The target is a DUF2218 domain-containing protein from Alphaproteobacteria.

Target sequence: MTKTIATVPTEHGWKYVQQLCKHWSHKLEVDLGDQKGTVKFDNAIAVMTCDEAGLTVTIEAESEDLLERFKGVVSSHLDRFAFREAPLPFDWKPA

Starting binder sequence: LNIDDDEGIAAFIRLVERALSAGLLSSSYEEVFQEFLRKRERYRRLRRRLAQEGGEDEEEEEELEEVEEELEEEFVELDLAIDEAFFGI

Here is the predicted structure of the unmutated complex.
């Protein structure tokens, strides 16, 4: 019961996903696929996908407190890369 | 990033240089850093040229803005890497 999703309407989502995955690839397990990036934290996983709707971020965490923390971590990093259009409108919903 | 703050940018450059030399940053950031340095010099040359021409040439101002945006992208990448190296995540 500790999963959330947000879709952000941006044309630049794939660029941001690549930038964020590169940033964490030096310390975390990162898998970069076709229009998809997966980042594994010790106690959470973030999956980011891109399509015509924009950038979709799904976070699954071991607890609600951790989920809330990783929502902030992921969104703040994406906002840094998305300096041109930040803040990104993350509308987090239960998933 | 205050692109016209020469002292602040010089301090940032020294910090990145030291972090790379000390092995605190992945060597993959070396190329990003060299790209940042190269574009910083291009920015400075363009700004000098605009000053010599009386300050307003729309094509040169557009080019300056493009270079400035590219510098911001590289700055963000390097700055986040520095933050992670010293403060985590």
């Amino acid at each position: 019961m500790t999963k959330t999703i947000a879709t952000v309407p941006t044309e630049h989502g794939w660029k941001y996903v690549q930038q964020l995955c590169k940033h964490w690839s030096h310390k975390l397990e990162v898998d970069l696929g076709d229009q998809k990036g997966t980042v594994k934290f010790d106690n959470a996983i973030a999956v980011m996908t891109c399509d015509e709707a924009g950038l979709t971020v799904t976070i699954e965490a071991e607890s609600e407190d951790l989920l809330e923390r990783f929502k902030g971590v992921v969104s703040s990093h994406l906002d840094r890369f998305a300096f041109r259009e930040a803040p990104l409108p993350f509308d987090w919903k239960p998933a | 990033l205050n692109i016209d703050d020469d002292e602040g940018i010089a301090a940032f450059i020294r910090l990145v240089e030291r972090a790379l030399s000390a092995g605190l940053l992945s060597s993959s950031y070396e190329e990003v850093f060299q790209e940042f340095l190269r574009k910083r010099e291009r920015y400075r040359r363009l700004r000098r040229r605009l000053a010599q021409e009386g300050g307003e040439d729309e094509e040169e101002e557009e080019e300056l803005e493009e270079v400035e945006e590219e510098l911001e992208e590289e700055f963000v990448e390097l700055d986040l890497a520095i933050d992670e190296a010293f403060f985590g995540i």

All structures and outcomes here come from computed predictions of the interface, not from measurements of binding.

Q: Binder E69, in helix 3, rests against target R84 and forms a salt bridge with it. What does E to D at position 69 do?

A: The change is computed to be strongly favorable, and this design becomes the template for further changes. D69 keeps its hold on R84 and adds contact with target F83, while binder E73 gains a hydrogen bond to target Q19. The shorter side chain probably lets the helix sit closer without giving up the charge pair.

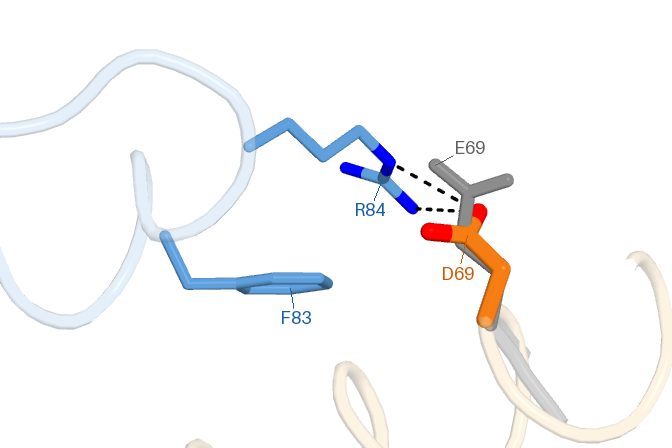
E to D at position 69 beside target F83 and R84, with the old side chain gray, the new one orange and target residues blue. In every panel, a dashed line is a polar contact in that particular model; the discussion ignores those that don't recur across predictions.

Q: Binder Y29, in helix 2, lies against target K22 and H26. How does Y to F at position 29 fare?

A: It is computed to be strongly unfavorable, and the template stays. The binder has no reliable placement on the target. Only a hydroxyl is removed, which may matter in these surroundings, but the contacts do not show why.

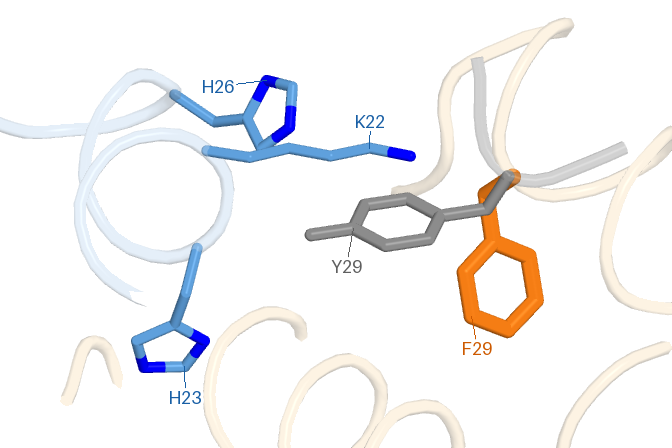
Y to F at position 29, overlaid on the template's pose, with target K22, H23 and H26.

Q: This round combines V to F at position 32, D to E at 69, L to H at 80 and I to V at 89. Binder V32 grazes target K22, D69 meets target F83 and R84, and L80 lies against target H77, R80 and F81. The binder's terminal I89 nestles against target W24, F41 and V73 and makes backbone hydrogen bonds. What follows?

A: The set is computed to be very unfavorable and is dropped. No dependable complex emerges. Undoing round 1, making position 80 polar and shrinking the terminal side chain could each contribute.

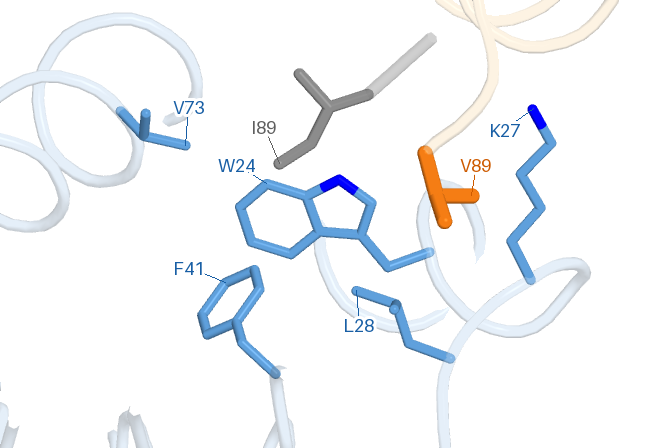
I to V at position 89, overlaid on the template's pose, with target W24, K27, L28, F41 and V73.

Q: Binder E72, in helix 3, leans on target F83. What about E to M at position 72?

A: The template stays, as the change is computed to be strongly unfavorable. M72 still touches F83, but binder E73 loses its links to target Q19 and R84, and binder E84 loses contact with target H23. Methionine should suit an aromatic neighbor, so the cost may come from a shift of the helix in this template.

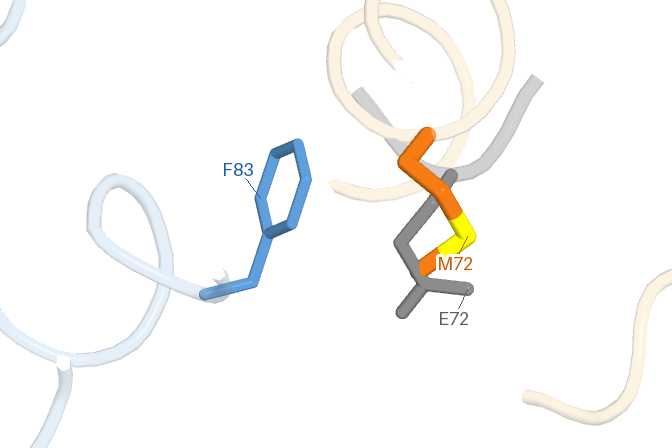
E to M at position 72, with target F83.

Q: Binder E72 touches target F83, and L80 touches target H77, R80 and F81. Binder E77 and E84 form salt bridges with target K22 and K27, respectively. What comes of E to R at position 72, E to D at 77, L to F at 80 and E to D at 84?

A: Together they are computed to be highly unfavorable, and none is kept. The binder's position becomes uncertain. Shorter acids may fall short of the lysines, and phenylalanine may crowd the leucine's site, but these effects cannot be separated.

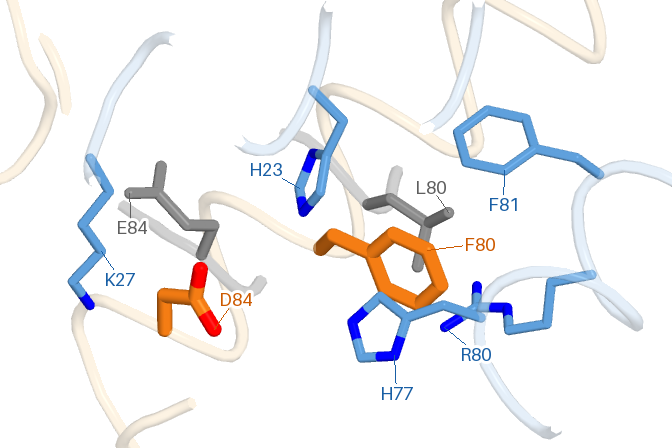
L to F at position 80 and E to D at 84, with target H23, K27, H77, R80 and F81.

Q: Binder S26, in a loop, touches target H26. Binder D69 and E77 pair with target R84 and K22, and L80 sits against target H77, R80 and F81. How do S to D at position 26, D to E at 69, E to D at 77 and L to E at 80 perform?

A: This combination is computed to be strongly unfavorable, leaving the template unchanged. No trustworthy binding arrangement is found. One suspect is the charge at position 80, since burying a carboxylate against target F81 would mean stripping away its water.

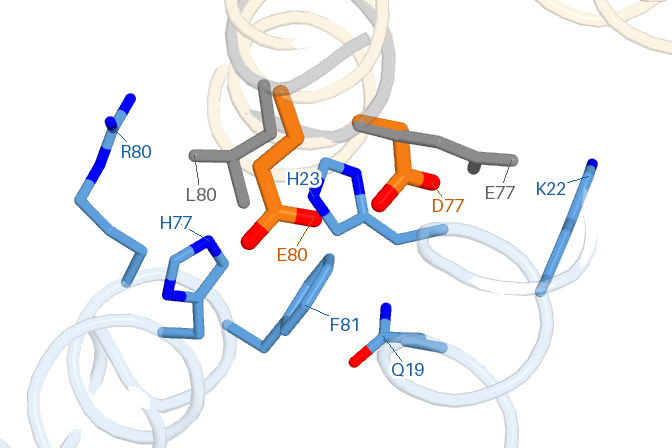
L to E at position 80 and E to D at 77, overlaid on the template's pose, with target Q19, K22, H23, H77, R80 and F81.

Q: In helix 3, binder E77 forms a salt bridge with target K22, and A81 brushes target H23. What happens with E to H at position 77 and A to G at 81?

A: The pair is computed to be very unfavorable and is set aside. The model cannot place the binder with confidence. Losing the salt bridge with nothing to compensate may be responsible, and glycine can also loosen a helix.

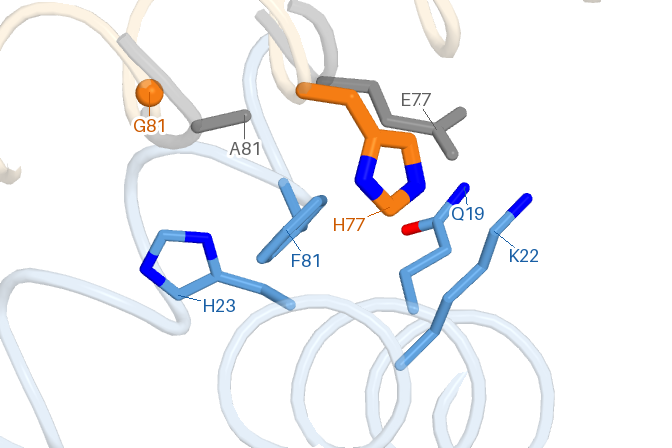
E to H at position 77 and A to G at 81, with target Q19, K22, H23 and F81.

Q: Binder V32, in helix 2, only just reaches target K22. What is the effect of V to Y at position 32 alone?

A: It is computed to be strongly unfavorable, so the template is retained. There is no reliable pose to inspect. The larger ring may not fit among this template's other side chains around target K22.

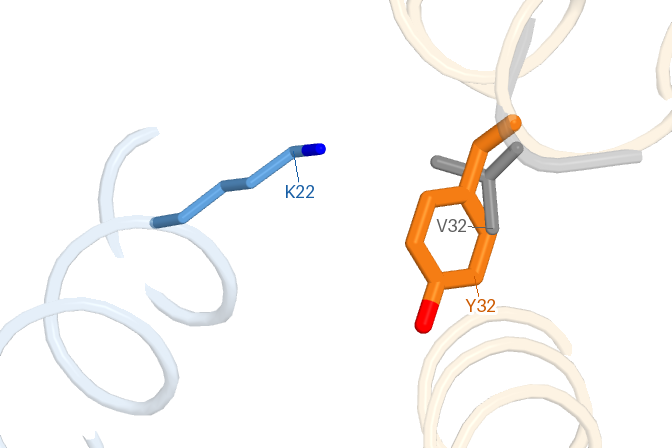
V to Y at position 32, overlaid on the template's pose, with target K22.

Q: Binder V32 grazes target K22, and E77 pairs with that lysine. Binder E73 contacts target K15, Q19, F83 and R84, while D83 skims target R80. What results from V to Y at position 32, E to T at 73, E to H at 77 and D to E at 83?

A: The combination is computed to be strongly favorable and becomes the template. Binder Y32 lies against target K22 and H26, hydrogen bonding to the backbone of K22 and to H26. Binder H77 settles against target H23 and F81, T73 touches target Q19, and E83 still only skims target R80. Binder E84 gains hydrogen bonds to target H23 and W24, while S26 leaves target H26.

Binder Y32 and H77 each appeared in an unfavorable design, so context matters. Perhaps the tyrosine takes over at target K22 as the histidine moves toward the target's rings, though no single change can be credited.

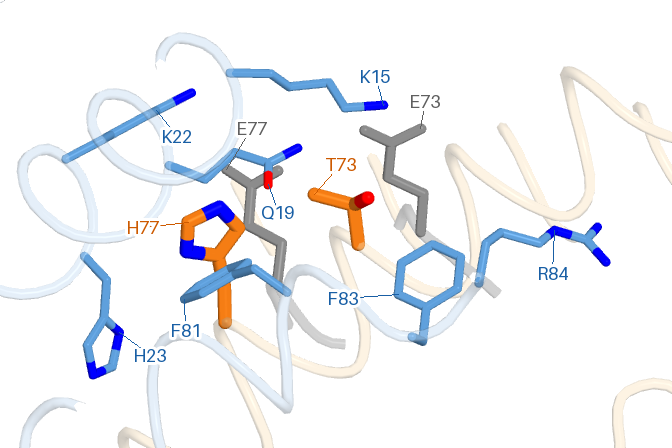
E to T at position 73 and E to H at 77, with target K15, Q19, K22, H23, F81, F83 and R84.

Q: Binder E72 touches target F83, D79 pairs with target R80, L80 contacts target H23, H77, R80 and F81, and A81 brushes target H23 and K27. How do E to Q at position 72, D to Y at 79, L to A at 80 and A to K at 81 turn out?

A: They are computed to be highly unfavorable and are discarded. The complex is no longer well defined. Plausibly, alanine leaves a gap, tyrosine forfeits the salt bridge, and lysine brings positive charge near target K27.

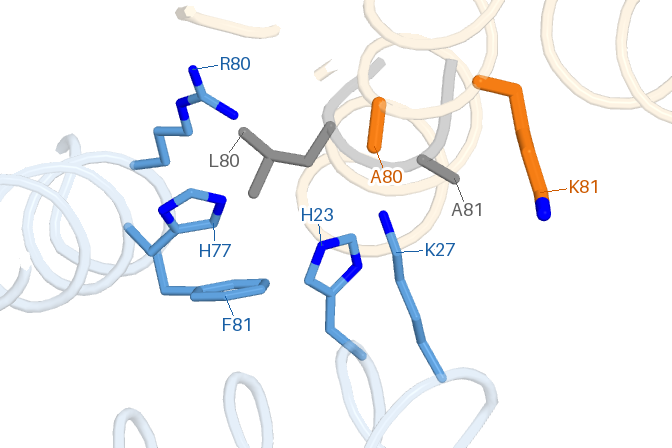
L to A at position 80 and A to K at 81, with target H23, K27, H77, R80 and F81.

Q: In helix 2, binder Y29 now rests on target H26, and R40 has no lasting target contact. What do Y to F at position 29 and R to Q at 40 do?

A: The pair is computed to be favorable, and both changes enter the template. Binder F29 touches target H23 as well as H26, and Q40 stays clear. Binder H77 gains a hydrogen bond to target H23, although Y32 loses its bond to the target K22 backbone and L80 leaves target H23. The contrast with round 2 suggests that phenylalanine suits the remodelled surroundings, but Q40 may also contribute.

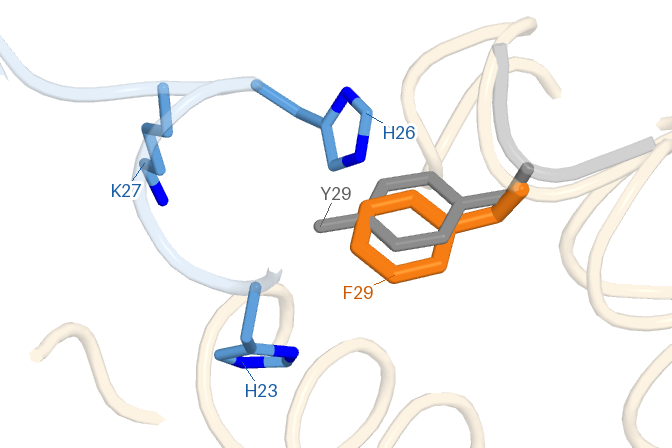
Y to F at position 29, with target H23, H26 and K27.

Q: Binder S28 and Y32 both hydrogen bond to target H26, E72 touches target F83, and E83 grazes target R80. What follows from S to D at position 28, Y to F at 32, E to D at 72 and E to R at 83?

A: This set is computed to be unfavorable, and the template holds. Binder D28 touches target H26 without a hydrogen bond, and F32 keeps only target K22. Binder D72 still meets target F83, but D69 no longer does. Binder R83 puts a positive charge beside target R80. That repulsion and the lost hydrogen bonds are the likely costs.

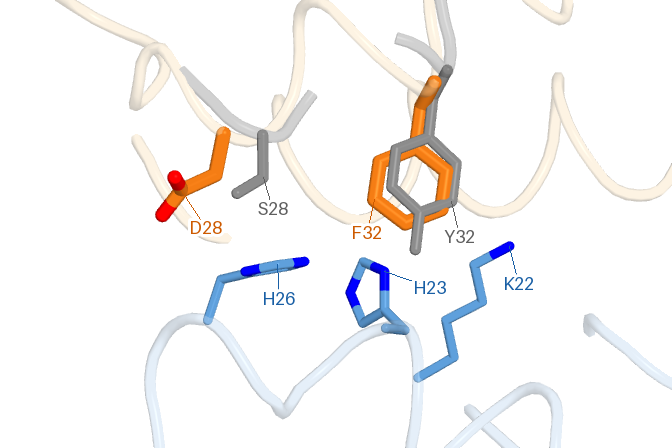
Y to F at position 32 and S to D at 28, with target K22, H23 and H26.

Q: Binder Y32 contacts target K22 and H26, E72 touches target F83, and E84 hydrogen bonds to target H23, W24 and H77. Binder I89 now nestles among target W24, K27, L28 and F41. What about Y to E at position 32, E to P at 72, E to L at 84 and I to M at 89?

A: These changes are computed to be strongly unfavorable and go no further. No convincing pose remains. Proline tends to break helices, leucine cannot replace the glutamate's hydrogen bonds, and position 32 loses its ring, so several causes are possible.

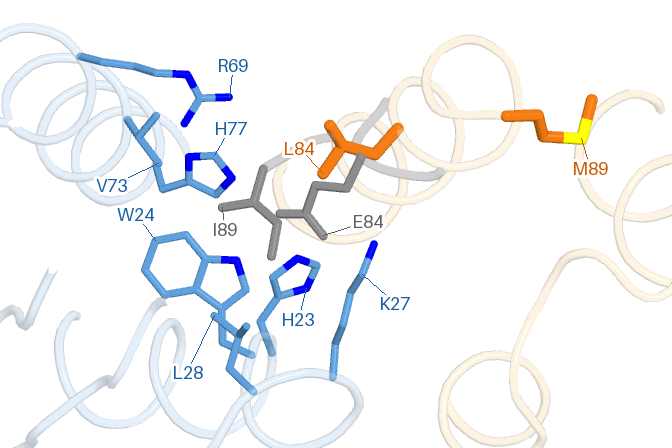
I to M at position 89 and E to L at 84, overlaid on the template's pose, with target H23, W24, K27, L28, R69, V73 and H77.

Q: Binder E30 and L50, in helix 2, make no persistent target contact. How do E to R at position 30 and L to V at 50 fare?

A: They are computed to be about neutral, and the template stays. Neither new residue engages the target, which probably explains the result. Elsewhere, binder L80 regains target H23 and I89 loses contact with target K27.

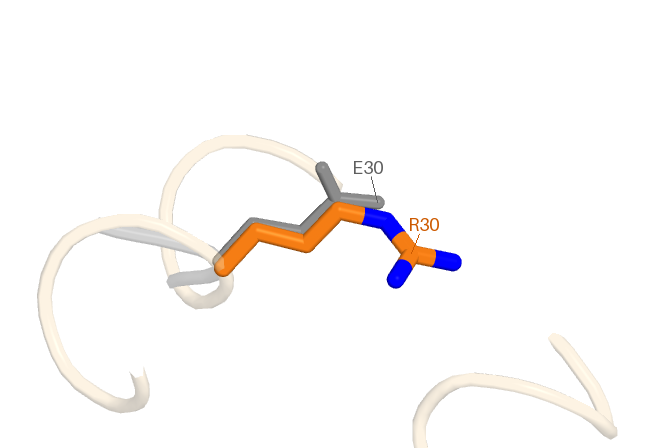
E to R at position 30, with no target residue near enough to draw.

Q: Binder Q34 has no steady target contact, and E72 leans on target F83. What comes of Q to R at position 34 with E to M at 72?

A: The pair is computed to make little difference and is not adopted. Binder M72 keeps target F83, and R34 stays out of contact. Binder E68 and E83 gain salt bridges to target R84 and R80, yet the added contacts bring no clear benefit. Methionine may be tolerated here, unlike in round 4, because binder E73, whose links were lost then, has been replaced; R34 could also play a part.

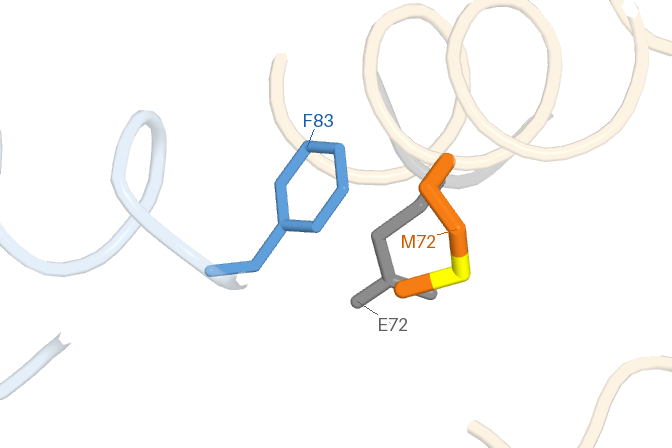
E to M at position 72, with target F83.

Q: Binder E61, in helix 3, makes no regular contact with the target. What does E to N at position 61 do?

A: The template is kept, with the change computed to be essentially neutral. N61 also stays out of contact, so the lost charge probably matters little.

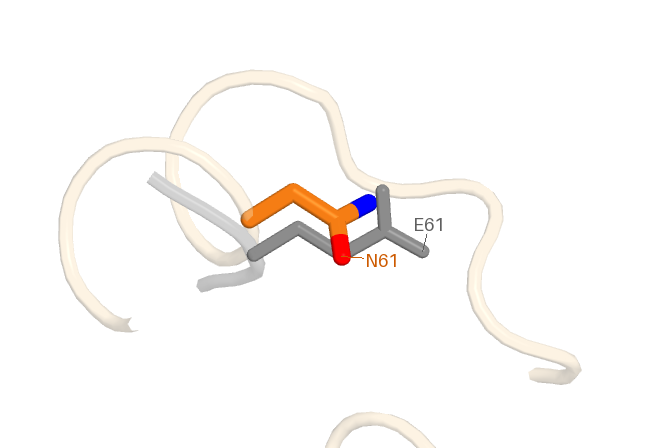
E to N at position 61, with no target residue within drawing range.

Q: Binder R18, in helix 1, has no stable target partner. How does R to A at position 18 perform?

A: It is computed to be roughly neutral and is not carried forward. A18 has no partner either, suggesting that the interface does not depend on this side chain.

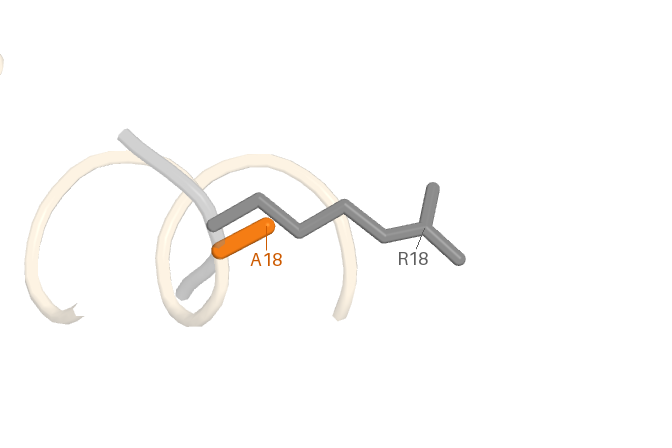
R to A at position 18, with no target residue close enough to show.

Q: Binder A81, in helix 3, brushes target H23. What happens with A to G at position 81 alone?

A: The effect is computed to be about neutral, and the template stands. G81 still brushes target H23, while binder S28 loses contact with target H26 and Y32 loses its hydrogen bond there. Those bonds thus seem dispensable in this variant, which weakens them as an explanation for round 12.

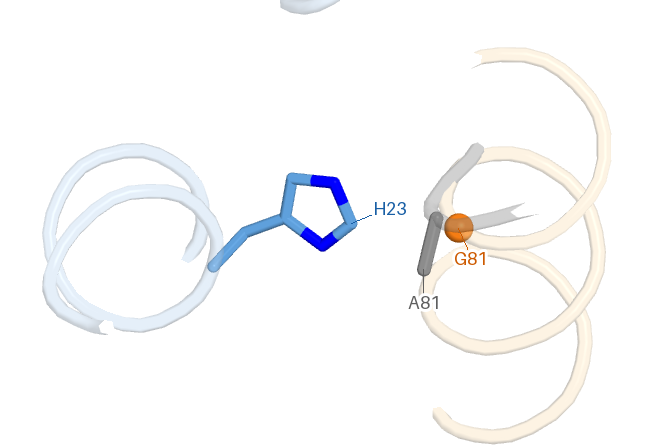
A to G at position 81, with target H23.

The best design is the one from round 11, computed to be much more favorable than the start, with a confidently predicted interface. It carries binder F29, Y32, Q40, D69, T73, H77 and E83.

Final binder sequence: LNIDDDEGIAAFIRLVERALSAGLLSSSFEEYFQEFLRKQERYRRLRRRLAQEGGEDEEEEEELEEVEDELETEFVHLDLAIEEAFFGI

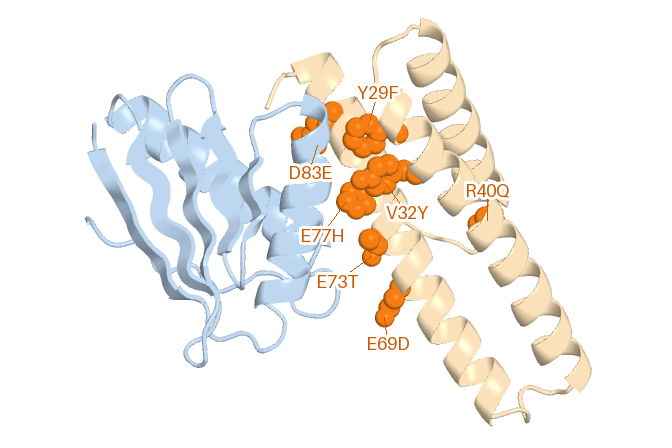
The final complex, with the target pale blue, the binder pale orange and side chains that differ from the start as orange spheres.

The predictions favor a binder whose helix 3 carries most of the interface. Nonpolar V76 and L80 cover target R80 and F81, binder H77 meets target H23 and F81, and binder E72 rests on target F83. Acids supply the polar links: a short one at binder position 69 for target R84, D79 for target R80, and E84 for target H23, W24 and H77. The binder's terminal I89 offers a branched hydrophobic side chain to target W24, L28 and F41. From helix 2, binder S28 and the rings of F29 and Y32 gather around target H26, with the rings also reaching H23 and K22.

The predictions argue against replacing binder L80, E84 or I89, putting proline in helix 3, or placing positive charge beside target R80, although all of this evidence comes from combined changes. Changes away from the interface mostly matter little. Binder F29, Y32 and H77 are favored only in the right company, so they are best carried over together with the changes that accompany them.